User: The target is non-specific lipid-transfer protein 3 from Arabidopsis thaliana, and the site is a largely helical patch of its surface.

Target sequence: AISCGTVAGSLAPCATYLSKGGLVPPSCCAGVKTLNSMAKTTPDRQQACRCIQSTAKSISGLNPSLASGLPGKCGVSIPYPISMSTNCNNIK

Starting minibinder, 86 residues: PIPKSVELIVKKDGTAFVLVDGKLYPALPDTGDPDKDGKETLTFFLFNLSPDEELVIIIDENDKVLFAIFFDDDGGYKVEVRVIRQ

Predicted starting complex, target first:
């Protein structure tokens, strides 16, 4: 199963960008790509979704617009919106 | 339970420990390498506190904590961390 600690570690380089904006660090984009590649089955994608939401909840001052736009800035296509309102059980 | 006291101890040889409510845990090996691109140096520390409890601490090169999260079966919780560099 996907570990939320590993998910959080992959997203850690993104934390300052997600709260303060500016340039997306290359290490942040590498982490986003790693997360996208980790979730190969529907249950894995649902678990990654839950871990992402838990991680985002813990980032002080997170800007939801920066979070939702981050995959696009990193050139990663995901088939569903990333937000705190996403129902992770609905991800296919 | 959610930790009340968390101290990250980083030794000169690069090994790291965390003292959580009086109990000492070693850091797991670094599993990520995206920071090799050289923009801003972040150090990732991962700790297993129990089979279903994890602690993640991220610091910058000035030992500022960028975020620190305790995970259990139910979710993630922001924790405050004091950094001690030896």
């Amino acid at each position: 199963a996907i570990s939320c600690g590993t998910v959080a570690g992959s997203l850690a380089p993104c934390a300052t960008y997600l709260s303060k904006g500016g340039l997306v660090p290359p290490s942040c984009c590498a982490g986003v790509k790693t997360l996208n590649s980790m979730a190969k089955t529907t249950p894995d994608r649902q678990q990654a979704c839950r871990c992402i939401q838990s991680t985002a909840k813990s980032i002080s001052g997170l800007n939801p617009s920066l979070a939702s736009g981050l995959p696009g800035k990193c050139g990663v296509s995901i088939p569903y919106p990333i937000s705190m309102s996403t129902n992770c059980n609905n991800i296919k | 339970p959610i930790p009340k006291s968390v101290e990250l101890i980083v030794k000169k040889d690069g090994t790291a420990f965390v003292l959580v409510d009086g109990k000492l845990y070693p850091a797991l090996p670094d599993t990520g390498d995206p920071d090799k691109d050289g923009k801003e140096t972040l150090t990732f520390f991962l700790f297993n506190l129990s089979p279903d409890e994890e602690l993640v601490i991220i610091i910058d090169e000035n030992d500022k904590v960028l975020f620190a999260i305790f995970f259990d079966d139910d979710g993630g919780y922001k924790v405050e961390v004091r950094v001690i560099r030896q």

How do they meet?

Model: Binder strands 4 to 6 lie across the target's small helical residues Gly5, Ala8, Gly9 and Ala12, and reach its Thr55 and Ser58. All structures and binding effects here are computed by a model, not measured. Each candidate is compared with the template, the best design so far.

User: What does p.Leu66Arg/p.Tyr77Ala do?

Model: Predicted affinity is about unchanged, so the template stays. On strand 6, Leu66 has no steady contact, whereas Arg66 hydrogen-bonds to target Thr16. On strand 7, alanine loses the tyrosine's faint touch on target Ser58. A new hydrogen bond need not bring a net gain.

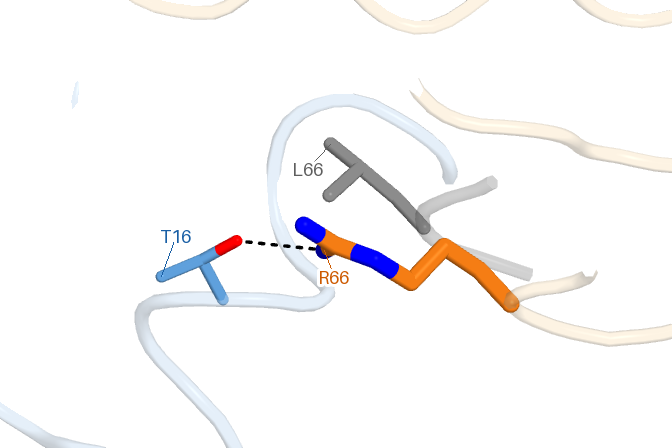
The swap p.Leu66Arg beside target Thr16, with the old side chain gray, the new one orange and the target blue. Throughout, dashed lines are the polar contacts of just the one model drawn; the text follows the consensus of the predictions, so the two can differ.

User: And p.Leu46His, on strand 4?

Model: This is a far better predicted binder and becomes the template. Both side chains rest against target Gly5, while binder Pro34 and Asp35 gain packing with target Pro13 and Ser27, respectively. The binder may settle differently, but the local contact does not explain the gain.

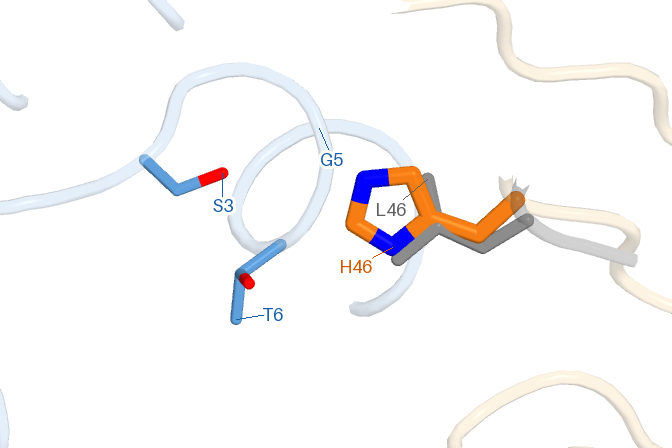
The swap p.Leu46His near target Ser3, Gly5 and Thr6.

User: What about p.Asp35Ile, in a loop?

Model: It performs about equally in silico and is not kept. Aspartate packs against target Ser27 and hydrogen-bonds to it; isoleucine only grazes that residue and target Pro13. Binder Asp37 takes over the bonding to Ser27, which may compensate.

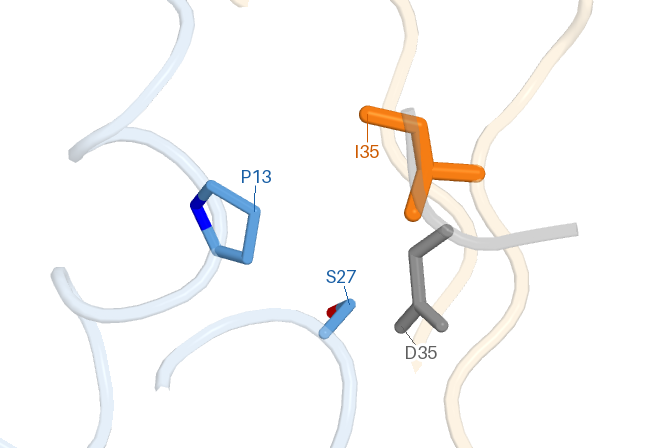
The swap p.Asp35Ile with target Pro13 and Ser27.

User: How does p.Phe71Met fare on strand 6?

Model: Predicted affinity decreases sharply, so Phe71 stays. Its ring covers target Cys4, Gly5 and Ala8, and with methionine the binder cannot be placed reliably. Glycine leaves the helix backbone exposed, which probably suits a flat ring better than a flexible chain.

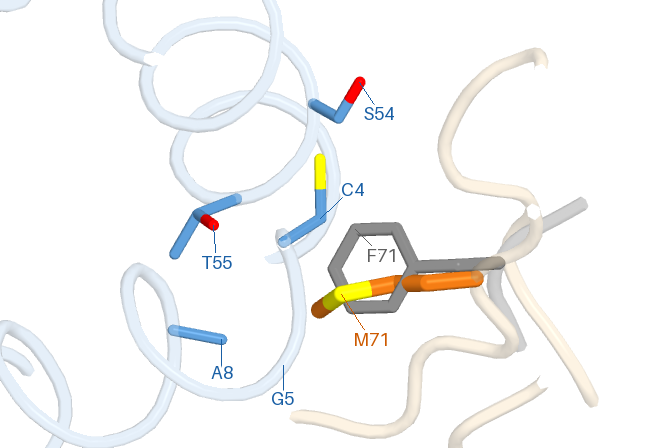
The swap p.Phe71Met by target Cys4, Gly5 and Ala8.

User: And the loop swap p.Glu40Gly?

Model: The modelled interaction holds level, and the template is unchanged. Neither residue contacts the target steadily, so there appears to be little to lose.

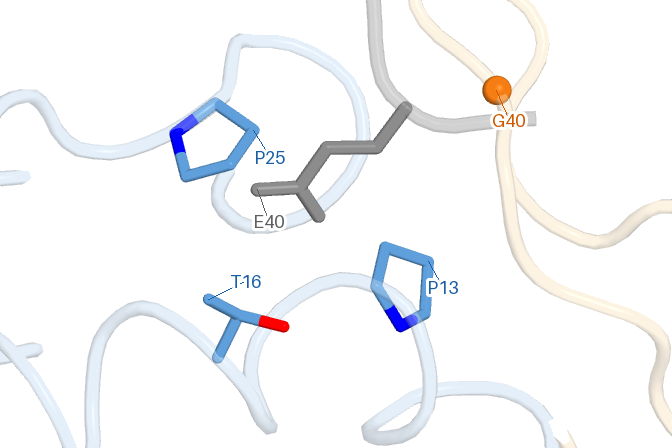
The swap p.Glu40Gly with target Pro13, Thr16 and Pro25.

User: What happens with p.Asp35Pro/p.Leu42Asp?

Model: This candidate underperforms badly in silico and is dropped. Proline loses the loop's hold on target Ser27. On strand 4, Leu42 brushes target Ala12 and Pro13, whereas Asp42 hydrogen-bonds to target Thr16. Binder His46 also leaves target Gly5. A charge near nonpolar surface or a stiffened loop could be responsible.

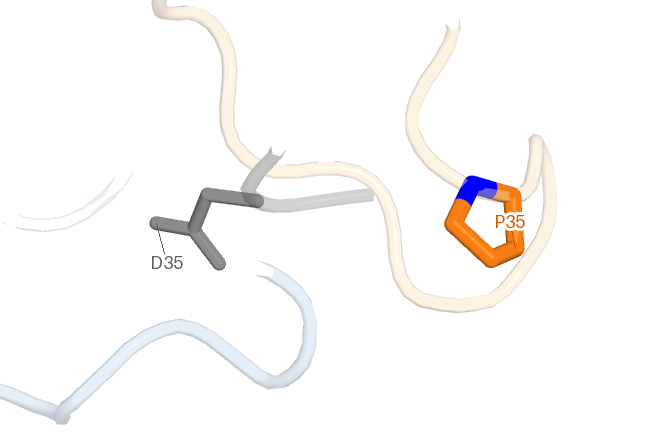
The swap p.Asp35Pro, with the old binder laid onto the new pose and no target residue close enough to draw.

User: What about p.Asp37Ala/p.Ile58Leu?

Model: The modelled interaction gets much stronger, and both swaps enter the template. Loop position 37 has no steady contact either way, and on strand 5 leucine meets target Ala12 as isoleucine does. Binder Phe44 now extends to target Ala8 and Ala12, although some contacts go, including binder Lys78's hydrogen bond to target Ser60. Leucine's different branching may seat the sheet better, but neither swap can be credited alone.

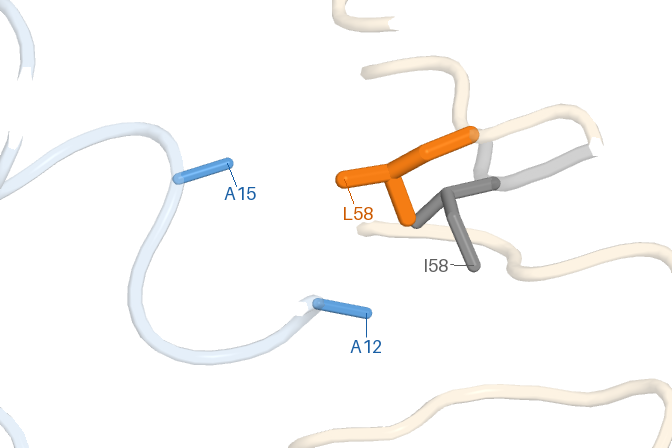
The swap p.Ile58Leu beside target Ala12 and Ala15.

User: And p.Pro34Tyr, in the loop?

Model: It is comparable by the score, so proline remains. Tyrosine preserves the packing against target Ala12 and Pro13 and adds a hydrogen bond to the backbone of target Gly9. That bond may merely repay the cost of displacing water.

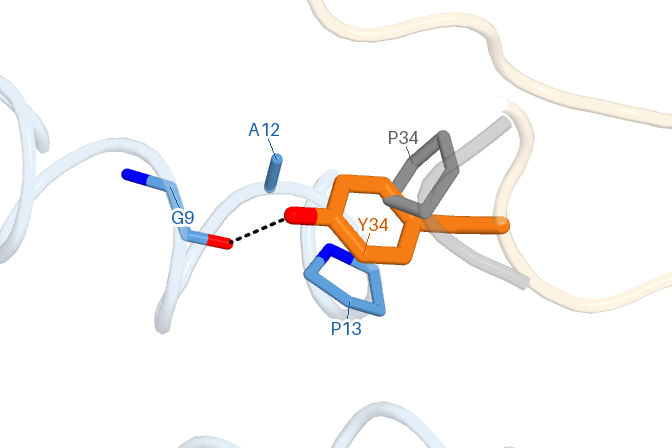
The swap p.Pro34Tyr with target Gly9, Ala12 and Pro13.

User: How about p.Phe44Gln/p.Leu66Ile?

Model: It is a poorer predicted binder and is set aside. On strand 4, Phe44 covers target Ala8, Gly9 and Ala12; glutamine bonds to the Gly9 backbone but gives up Ala8. Position 66 makes only glancing contacts either way. Losing the ring is the likelier cause, though the pair does not isolate it.

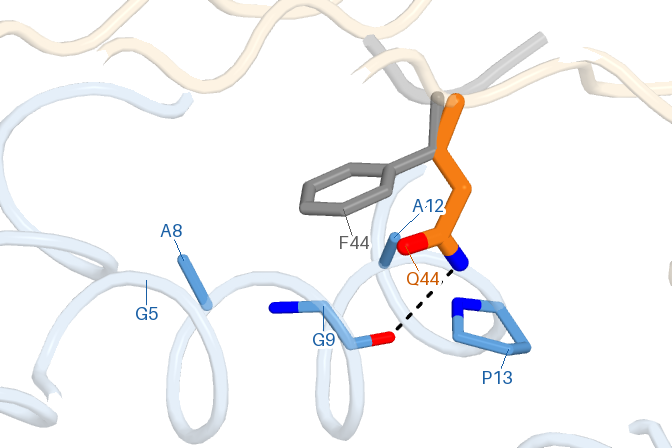
The swap p.Phe44Gln near target Ala8, Gly9 and Ala12.

User: What does p.Leu58Tyr do?

Model: The modelled interaction gets much weaker, so Leu58 stays. Tyrosine still meets target Ala12, bonds to its backbone and reaches target Ala15, but binder Phe67 loses target Thr55. The larger ring probably crowds a closely fitted spot, despite its extra contacts.

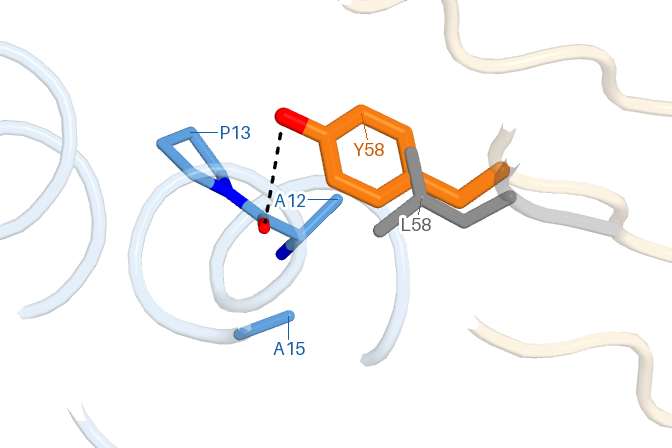
The swap p.Leu58Tyr by target Ala12, Pro13 and Ala15.

User: And p.Glu54Tyr/p.Leu66Val/p.Phe67Ile/p.Ile69Lys?

Model: The combination is far inferior by the score and is discarded. In the template, Glu54 on strand 5 hydrogen-bonds to target Ser3 and the Gly5 backbone. On strand 6, Leu66 skims the surface, Phe67 spans target Ala8, Ala12, Thr55, Ser58 and Ile59, and Ile69 meets target Thr55 and Ser58. The candidate has no reliable bound arrangement, perhaps because polar anchoring and nonpolar packing are disturbed together.

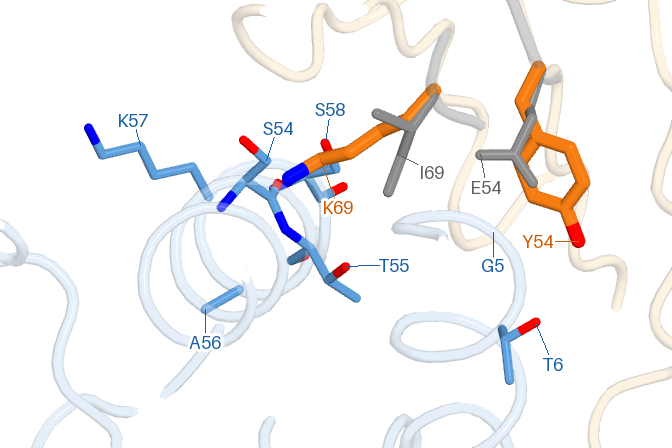
The swaps p.Glu54Tyr/p.Ile69Lys, laid onto the earlier design's pose, near target Gly5, Thr55 and Ser58.

User: What about p.Glu40Asp?

Model: Predicted affinity hardly moves, and glutamate stays. In this template, Glu40 both packs against target Thr16 and hydrogen-bonds to it. The shorter aspartate keeps only the packing, suggesting that the bond contributes little.

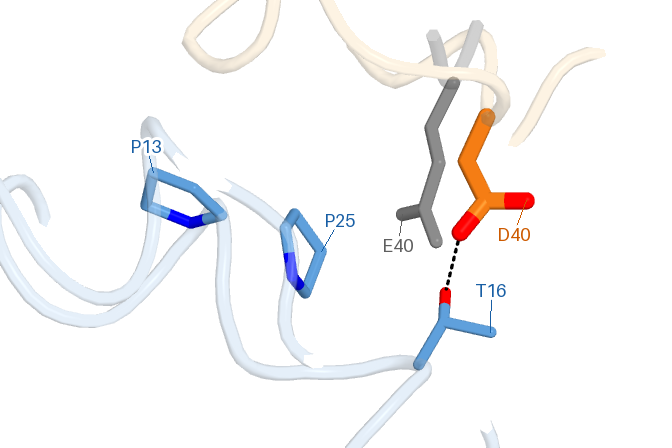
The swap p.Glu40Asp with target Pro13, Thr16 and Pro25.

User: How does p.Ile69Glu/p.Lys78Arg compare?

Model: It is a much poorer predicted binder and is not adopted. Glu69 trades isoleucine's packing against target Thr55 and Ser58 for hydrogen bonds to target Ser54 and Ser58. On strand 7, where lysine only grazes the target, Arg78 bonds to the backbone of target Lys57 and Ser58. Binder Pro34 and Asp35 lose contacts too. Partly burying a charge at 69 plausibly costs more than the new bonds return.

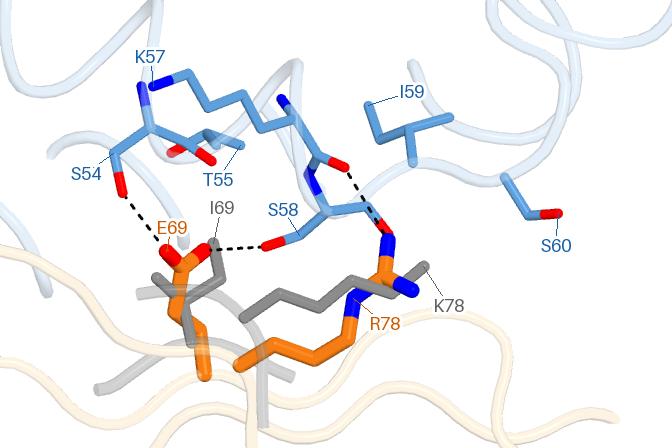
The swaps p.Ile69Glu/p.Lys78Arg near target Ser54, Thr55, Lys57 and Ser58.

User: And p.Ala27Arg/p.His46Phe?

Model: The candidate roughly ties in silico, leaving the template in place. Binder loop position 27 has no steady contact in either form, and phenylalanine lies against target Gly5 as histidine does. Histidine's polar ring atoms therefore seem dispensable.

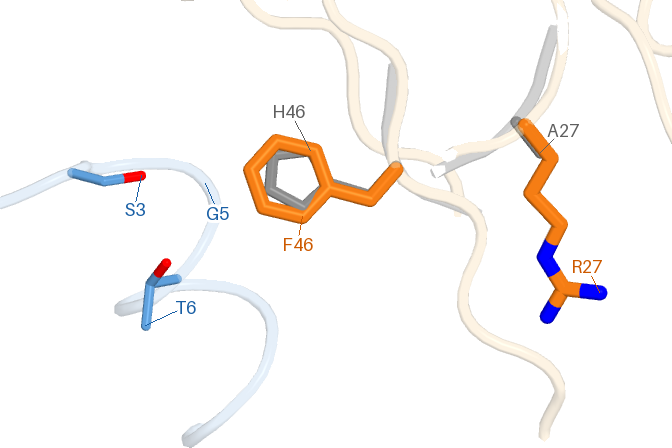
The swaps p.Ala27Arg/p.His46Phe, with target Ser3, Gly5 and Thr6.

User: What comes of p.Thr15Ser/p.Asp33Lys/p.Asp35Ile/p.Gly38Glu?

Model: Predicted affinity increases, and all four swaps join the template. Binder positions 15, on strand 2, and 33, in the loop, have no steady contact before or after. Ile35 moves from the aspartate's partner, target Ser27, to target Pro13, while the backbone of binder Lys36 bonds to Ser27. Unlike glycine, Glu38 reaches target Gly22 and Leu23, hydrogen-bonding to the latter's backbone. The loop's wider reach may help, but no swap is isolated here, and p.Asp35Ile alone is neutral in an earlier template.

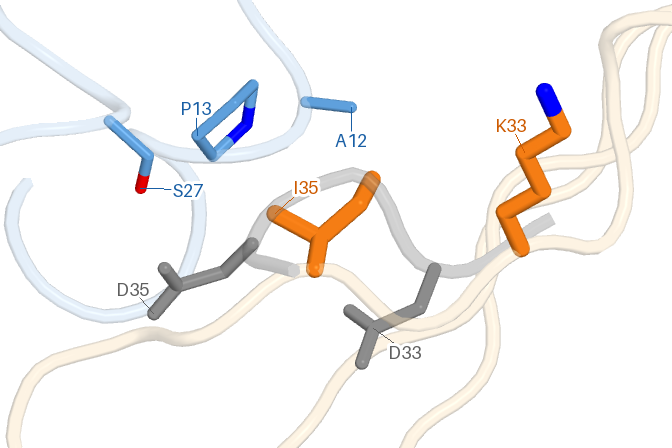
The swaps p.Asp33Lys/p.Asp35Ile, with target Ala12, Pro13 and Ser27.

User: What about p.Lys36Arg/p.Leu58His/p.Phe67Trp/p.Phe71Leu?

Model: It underperforms by a wide margin in silico and is dropped. The binder sits differently, and Arg36 loses the backbone bond to target Ser27. His58 moves from target Ala12 to Ser10, while Trp67 and Leu71 abandon the phenylalanines' patches, the former for target Thr6 and Met38, the latter for target Lys33. Reshaping three central side chains probably spoils the original fit.

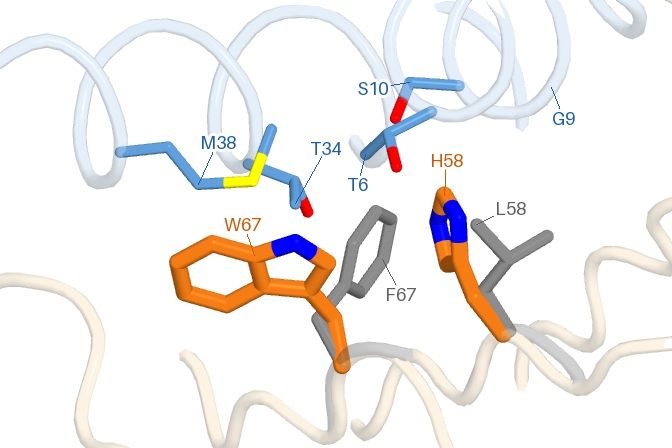
The swaps p.Leu58His/p.Phe67Trp near target Thr6, Ser10 and Met38, with the old binder laid onto the new pose.

User: And p.Leu19Glu/p.Gly32Ile/p.Glu40Asp/p.His46Gln?

Model: The modelled interaction gets weaker, so the template stands. Asp40 loses glutamate's hydrogen bond and only brushes target Thr16, while Gln46 keeps the contact with target Gly5. Binder positions 19, on strand 2, and 32, in the loop, make no steady contact either way. They might affect the binder's own shape, but the contacts leave the cause unclear.

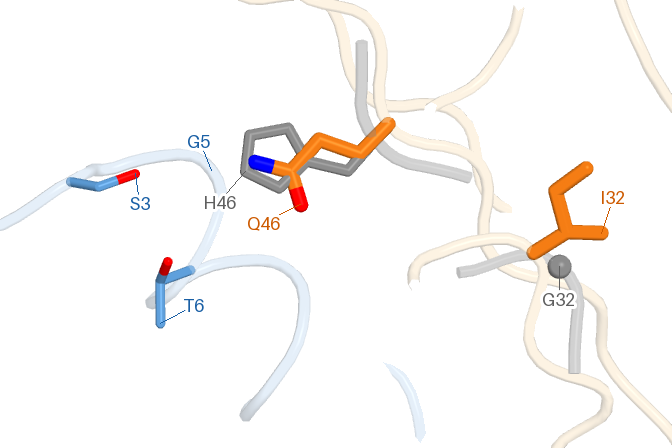
The swaps p.Gly32Ile/p.His46Gln, with target Ser3, Gly5 and Thr6.

User: How does p.Glu38Gly/p.His46Gln do?

Model: It is about equal by the score and is not carried forward. Glutamine again meets target Gly5. Gly38 gives up target Gly22 and Leu23, while binder Ala37 picks up target Pro13 and Pro25, possibly compensating. This suggests that Glu38 is replaceable and that Gln46 alone does not explain the previous decline.

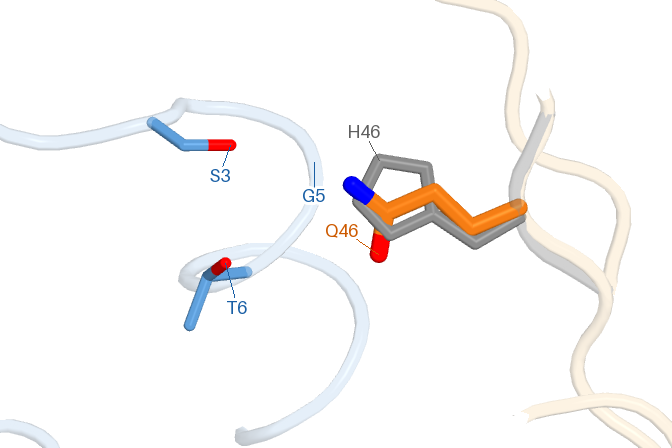
The swap p.His46Gln beside target Ser3, Gly5 and Thr6.

User: Which design ranks highest overall?

Model: The template carrying p.Thr15Ser/p.Asp33Lys/p.Asp35Ile/p.Asp37Ala/p.Gly38Glu/p.Leu46His/p.Ile58Leu. It is a far better predicted binder than the start, with a confidently modelled interface.

Final sequence: PIPKSVELIVKKDGSAFVLVDGKLYPALPDTGKPIKAEKETLTFFHFNLSPDEELVILIDENDKVLFAIFFDDDGGYKVEVRVIRQ

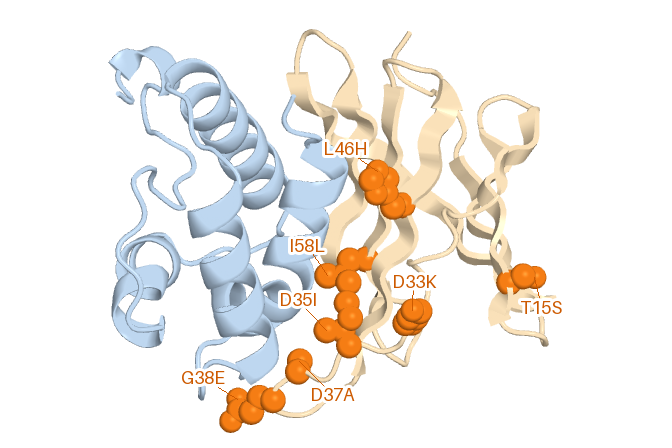
The final complex, with the target pale blue, the binder pale orange and side chains that differ from the start as orange spheres.

User: What does this target want from a binder?

Model: The predictions favor a mostly nonpolar sheet fitted closely over the target's small helical residues. On the binder, that means flat rings at Phe44, Phe67 and Phe71, and aliphatic side chains at Val56, Leu58 and Ile69. Single swaps support Phe71 and Leu58; the rest is inferred from contacts or combined swaps. Beside target Gly5, binder Glu54 supplies hydrogen bonds, and position 46 favors histidine over leucine, with phenylalanine and glutamine apparently tolerated.

The binder loop from 34 to 40 accepts more varied chemistry as it reaches target Pro13, Thr16, Leu23 and Ser27. The predictions argue against replacing the central phenylalanines, putting a bulky ring at 58 and, less certainly, placing charges at 42 or 69. Above all, they favor keeping snug packing over trading it for extra hydrogen bonds.